Client: The target is the bacterial glutathione transferase FosA: MTRVRGLNHVTLAVADVDRAVAFYRDLLGFRLRALWPEGAYLEAGPLWLCLSHDPAAAGQTRADYTHIAFDVAAEAFDELASQVAQAAPIWRENRSEGKSLYVLDPDGHKIELHDGSLESRLAAYRRDPCKGVTVFD

The starting nanobody, numbered sequentially, is: QVQLVETGGGLVQPGGSLRLSCTASGFDIDIAIMTWYRQAPGKQRELVAVIKVLSGSTNYTDSVRGRFTISRDNTKNMVYLQMNSLKPEDTAVYYCNVLYNNSWGQGTQVTVSS

Predicted starting complex, target first:
């Protein structure tokens, strides 16, 4: 059966490739896999992240809620989140099940660090049906 | 683990020069963003110079621009700060670091005095 099997990669437009690589590799712990003047490929587990140079990304303020959530092991979350919160601006307070930190990367992309899963989220909604969320199996 | 060792500080007269060295271990500087900071007694640590090691691009705080030069030697995994035309207000402990590292070495004392 032909269907989408998952996320292949995410591409972020960045004004400064070196700066973005430092953020994702040295702060968030991604592994750098390729580098050239106009971009980079990084990985975190199965995730393939592409950074693509685009001068138009400089100084961008992104107003909407669109963001990327990266997975962090529960036992590593607090230490990493403390480190990241000191280095990057927070754009949202967590109001959802699971631990999350919401920060901007150097180019203003909205990202989230999250230690939970879809299943833990749905379990929380099943335990609190007054939220009005319909859960499907 | 990231380790950074600063050397080269000392006592120098105003107008003099010093070259600071930073030896990095536990990571390769090749694609890092390396920094020099300084901290005078009773003041907050302040950024002095930055080098994006991959591109060679540099930047400086206004008070040292034109007098200080940050550079690197990737083969030795080292970063340098050449300090010329030193002034008494440059007196501080100087630290090197890599962007996003929260640990600091002992630094190296620079004293500019008549």

Where does it sit?

Consultant: On a largely helical patch, including target Asp18 to Leu27, and neighboring strands and loops. The structures are models, so every effect on binding is a prediction.

Client: The first round pairs Ser55Arg in CDR2 with Leu99Ser in CDR3. Ser55 hydrogen-bonds to target Asp18, while Leu99 grazes target Ala22 and Asp26.

Consultant: Predicted affinity is far lower, and no reliable pose emerges. Arginine may be too long here, but either substitution could be responsible.

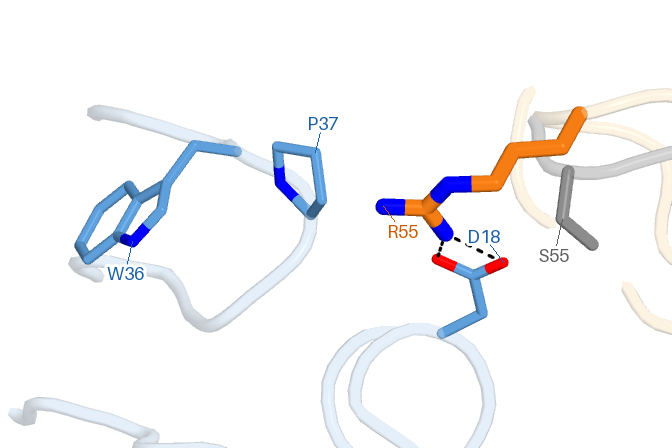
Ser55Arg near target Asp18, Trp36 and Pro37, with the old side chain gray, the new orange and the target blue. The close-ups each come from a single predicted structure, whose polar contacts are dashed; the text follows the consensus of the predictions, so the two can differ.

Client: What about Ile31Glu with Asn102Thr? Ile31, in CDR1, rests against target Arg25 and Leu32; Asn102 skims target Gln83 and Gln86.

Consultant: The pair is predicted to be very harmful, leaving the pose uncertain. A charge may suit Ile31's partly greasy surroundings poorly, though it isn't tested alone.

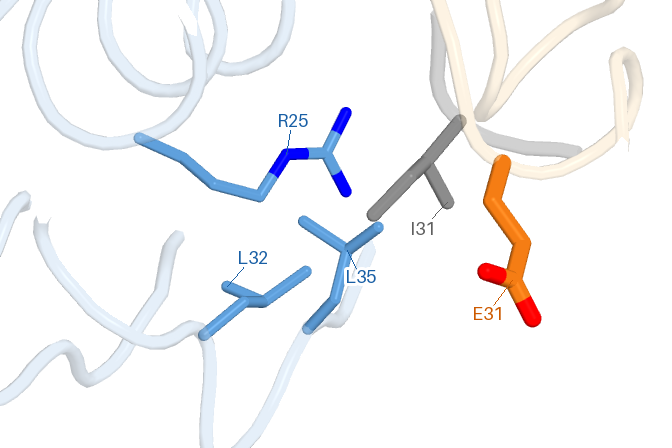
Ile31Glu beside target Arg25, Leu32 and Leu35.

Client: And Ile31Leu at that spot, with Met34Trp? Met34 has no lasting target contact.

Consultant: The modelled interaction gets stronger, making this the running best. Leu31 only brushes the target and Trp34 makes no steady contact. However, binder Asp30 gains a salt bridge to target Arg25, while binder Ile33 and Leu54's backbone engage target Asp18. The pair may help by repositioning the loops.

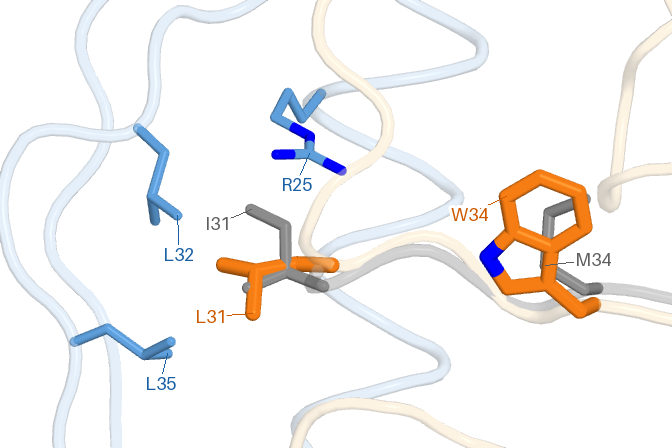
Ile31Leu and Met34Trp, with target Arg25, Leu32 and Leu35.

Client: Next is Ala32Ser, where the alanine lightly touches target Arg25 and Asp26.

Consultant: It is predicted to be harmless but no real help, so Ala32 stays. Serine hydrogen-bonds to both residues, but binder Asp30 loses its salt bridge, perhaps cancelling the gain.

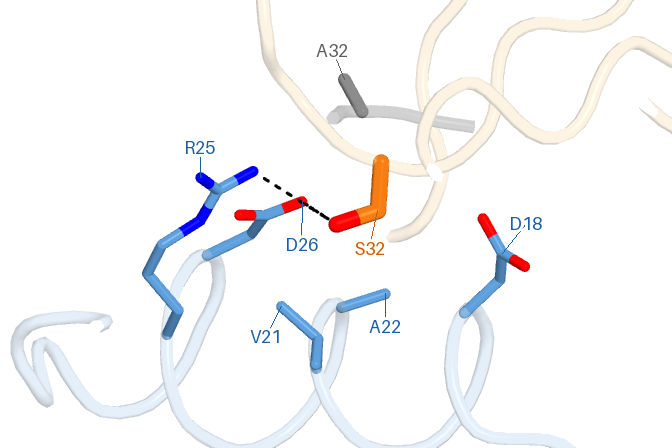
Ala32Ser among target Asp18, Val21, Ala22, Arg25 and Asp26.

Client: How about Ile33Arg with Leu54Asn? Both original residues contact target Asp18, and Leu54 also meets target Leu35.

Consultant: This variant is predicted to bind much more weakly, with no dependable pose. Replacing two hydrophobic side chains with polar ones probably costs packing.

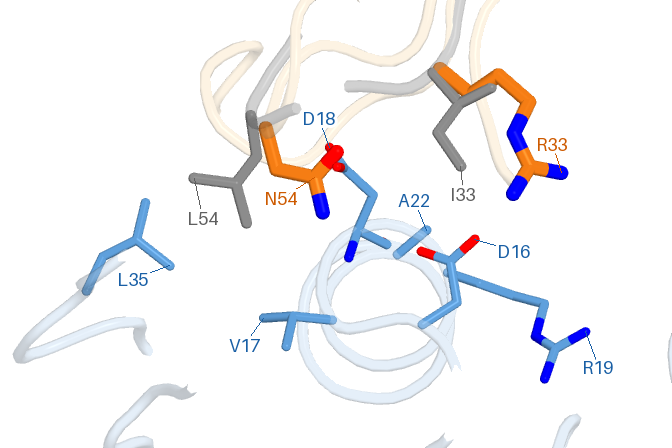
Ile33Arg and Leu54Asn overlaid on the earlier pose, near target Asp18, Ala22 and Leu35.

Client: Lys52Asn changes a CDR2 lysine that salt-bridges to target Asp16 and leans on target Asp18.

Consultant: That alone is predicted to impair binding severely, and the pose becomes unreliable. Short, neutral asparagine presumably cannot replace a positive charge reaching toward two aspartates.

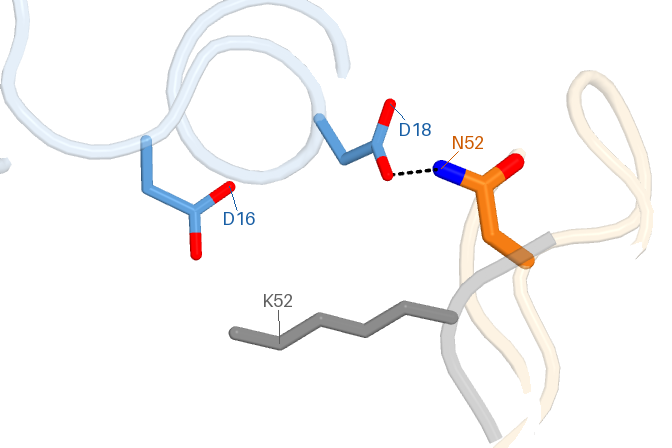
Lys52Asn beside target Asp16 and Asp18.

Client: What does Ser55Pro do? Ser55 now bonds to target Asp18 through both side chain and backbone.

Consultant: The modelled interaction gets far weaker. Proline makes no steady contact, and binder Asp30's salt bridge disappears. Lacking both a hydroxyl and a backbone NH, proline probably leaves the aspartate short of hydrogen-bond donors.

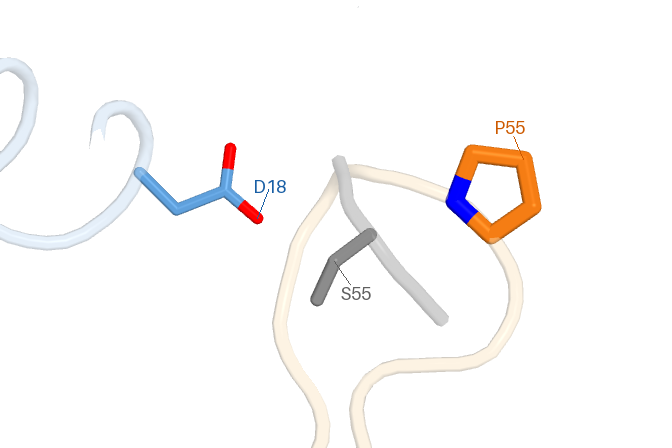
Ser55Pro beside target Asp18.

Client: And Ser55His, replacing that same serine?

Consultant: It is predicted to improve binding and becomes the running best. Histidine keeps both bonds to target Asp18, lies against target Val17, Leu35 and Pro37, and hydrogen-bonds to the target backbone at Trp36 and Pro37. Its compact polar ring seems to fill space that serine leaves empty.

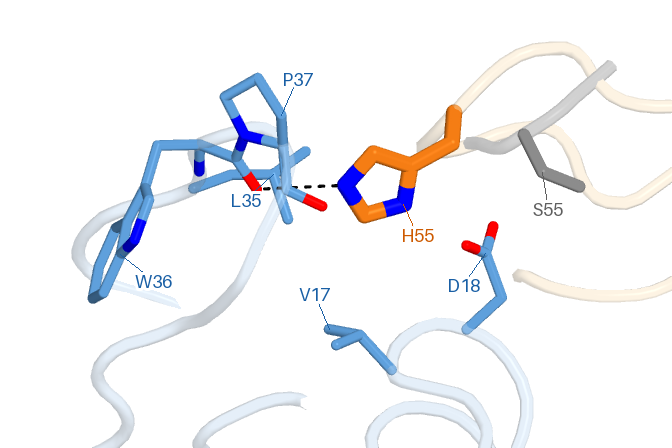
Ser55His among target Val17, Asp18, Leu35, Trp36 and Pro37.

Client: His55Tyr puts a different ring into that network.

Consultant: Predicted affinity is much lower. The pose shifts, tyrosine retains only packing against target Pro37, and binder Ala32 loses contacts. The longer ring probably cannot reproduce histidine's bonding geometry.

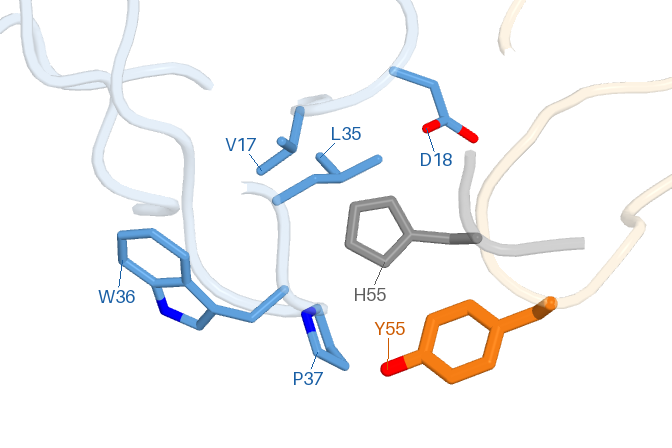
His55Tyr with target Val17, Asp18, Leu35, Trp36 and Pro37.

Client: What of Asp30Glu? Asp30 holds target Arg25 by a salt bridge and a backbone hydrogen bond.

Consultant: It is predicted to be very harmful. The backbone bond survives but the salt bridge goes, suggesting that the extra carbon misplaces the charge.

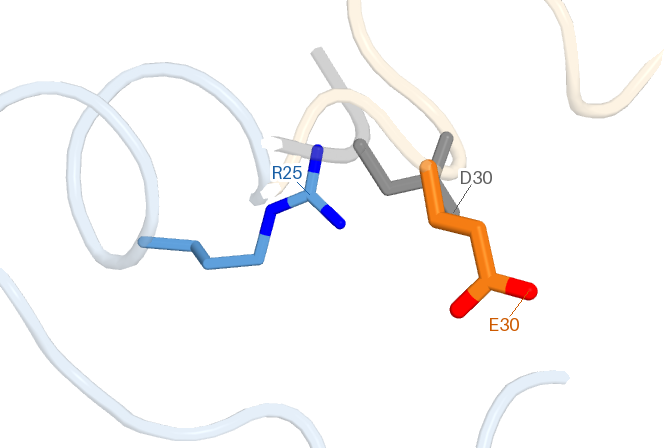
Asp30Glu beside target Arg25.

Client: Now Ala32Ser comes with Asn101Pro. Ala32 touches target Ala22 and bonds through its backbone to target Asp26; Asn101 has no stable contact.

Consultant: This design is predicted to bind more tightly and is the new running best. Ser32 adds a side-chain bond to target Asp26, and Pro101 brushes target Leu27 and Ala87. Binder Ile29 settles against target Arg25 and Asp26, while binder Leu54 leaves target Asp18 and Leu35 for Leu32. Proline may stiffen CDR3, but serine's earlier neutral result predates His55, so the credit remains unassigned.

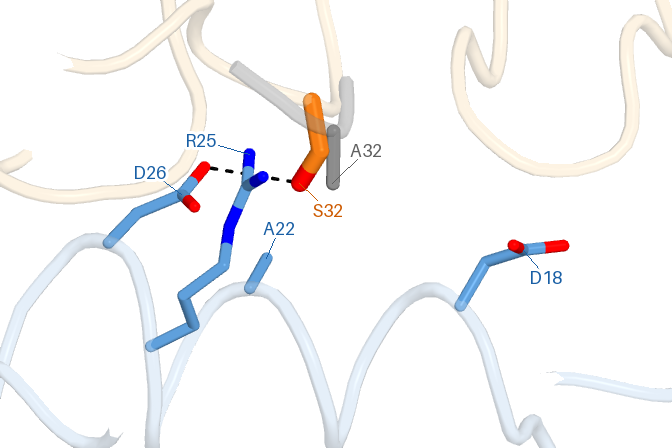
Ala32Ser among target Asp18, Ala22, Arg25 and Asp26.

Client: How does Leu54Phe with Pro101Phe fare? Leu54 nestles against target Val21 and Leu32, and Pro101 has only those light contacts.

Consultant: The modelled interaction gets much weaker. Phe54 touches more, including target Arg25 and Leu35, but Phe101 makes no steady contact, and binder Ile29 and Leu31 lose target Asp26. Added bulk or the lost proline could be unsettling the loops.

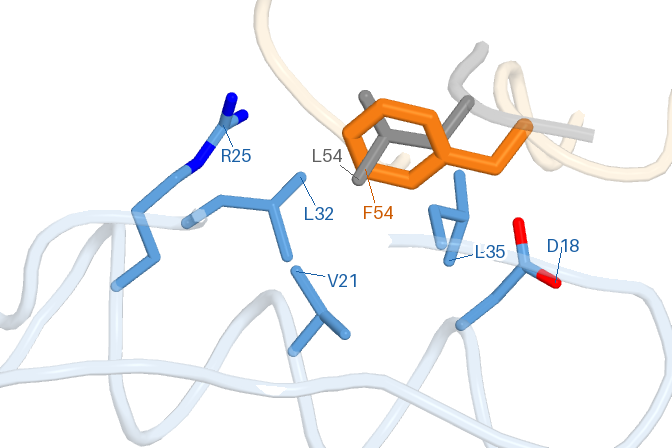
Leu54Phe among target Asp18, Val21, Arg25, Leu32 and Leu35.

Client: And Ser32Gly with Tyr100Phe? Ser32 bonds to target Asp26; Tyr100 sits against target Ala22, Phe23, Leu27, Ala87 and Pro106.

Consultant: Together they are predicted to impair binding sharply. Gly32 hardly reaches target Asp26, while Phe100 keeps its neighbors except target Ala87. Position 32's lost hydrogen bonds are a plausible cause, though tyrosine's hydroxyl may matter too.

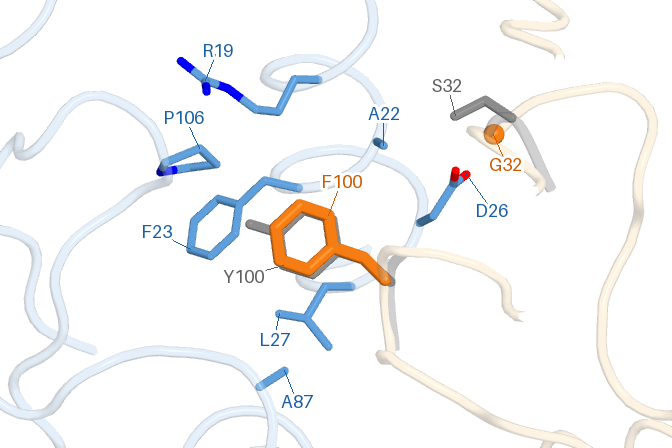
Ser32Gly and Tyr100Phe with target Ala22, Phe23, Asp26, Leu27, Ala87 and Pro106.

Client: What if Ser32Val alone replaces that serine facing target Asp26?

Consultant: It is predicted to bind far more weakly. Valine contacts target Asp18 and Ala22 instead, and binder Ile29 and Leu31 also lose target Asp26. Since alanine is tolerated earlier, the branched bulk probably matters beyond the missing hydroxyl.

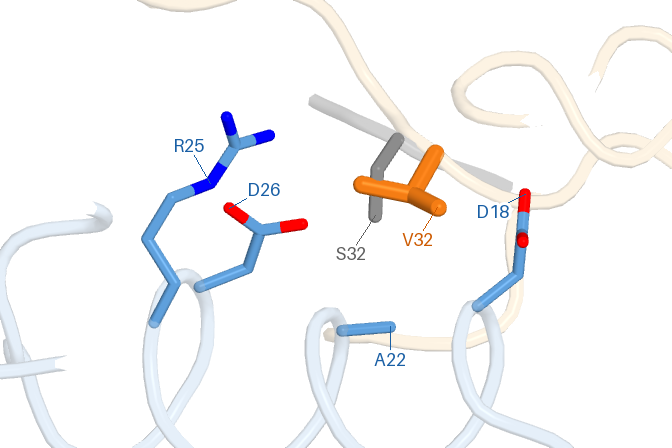
Ser32Val among target Asp18, Ala22, Arg25 and Asp26.

Client: Consider Lys52Asn with Tyr100Arg. Lys52 still pairs with target Asp16, and Tyr100 covers its hydrophobic patch.

Consultant: Predicted affinity is far lower, with no trustworthy pose. Lys52Asn does this alone earlier, so arginine's effect is unclear, although its charge seems ill suited to that patch.

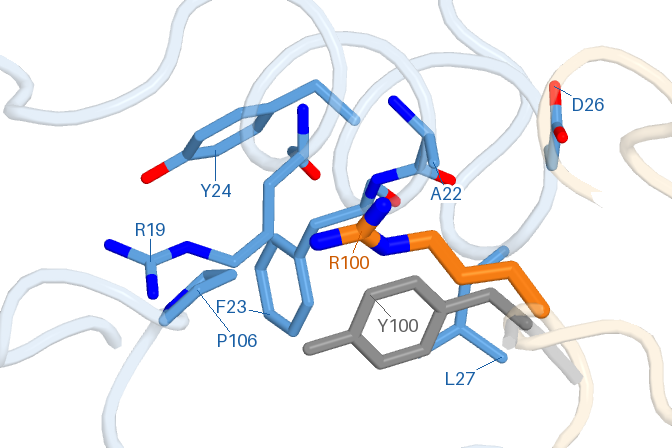
Tyr100Arg overlaid on the earlier pose, near target Ala22, Phe23, Leu27 and Pro106.

Client: Which design is best overall?

Consultant: The one carrying Ile31Leu, Ala32Ser, Met34Trp, Ser55His and Asn101Pro. It is predicted to bind far more tightly than the start, with a confidently modelled interface: QVQLVETGGGLVQPGGSLRLSCTASGFDIDLSIWTWYRQAPGKQRELVAVIKVLHGSTNYTDSVRGRFTISRDNTKNMVYLQMNSLKPEDTAVYYCNVLYPNSWGQGTQVTVSS

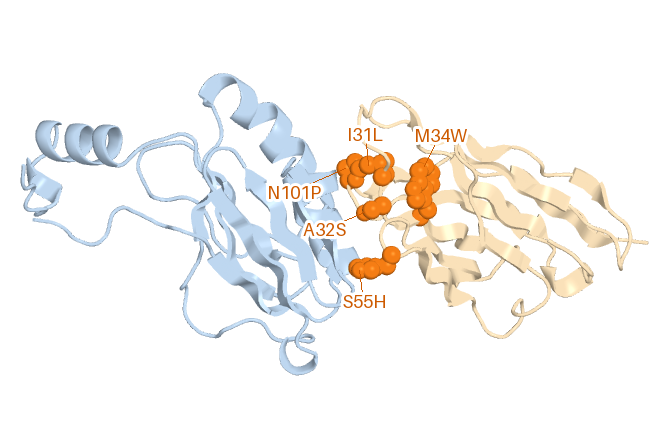
The whole final complex, target pale blue and binder pale orange, with changed side chains as orange spheres.

Client: What does this target want from a binder?

Consultant: In CDR2, the predictions favor Lys52's positive charge at target Asp16, His55's compact polar ring between target Asp18 and Trp36, and Leu54 against target Val21 and Leu32. In CDR1, they favor short Asp30 near target Arg25, small Ser32 bonding to target Asp26, and hydrophobic residues at 29, 31 and 33 along the helix. In CDR3, they favor aromatic Tyr100 over target Phe23 and Leu27, possibly steadied by Pro101.

They disfavor neutral asparagine at 52, proline or tyrosine at 55, glutamate at 30 and valine at 32. Charging the hydrophobic positions also looks risky, though that evidence comes only from paired substitutions.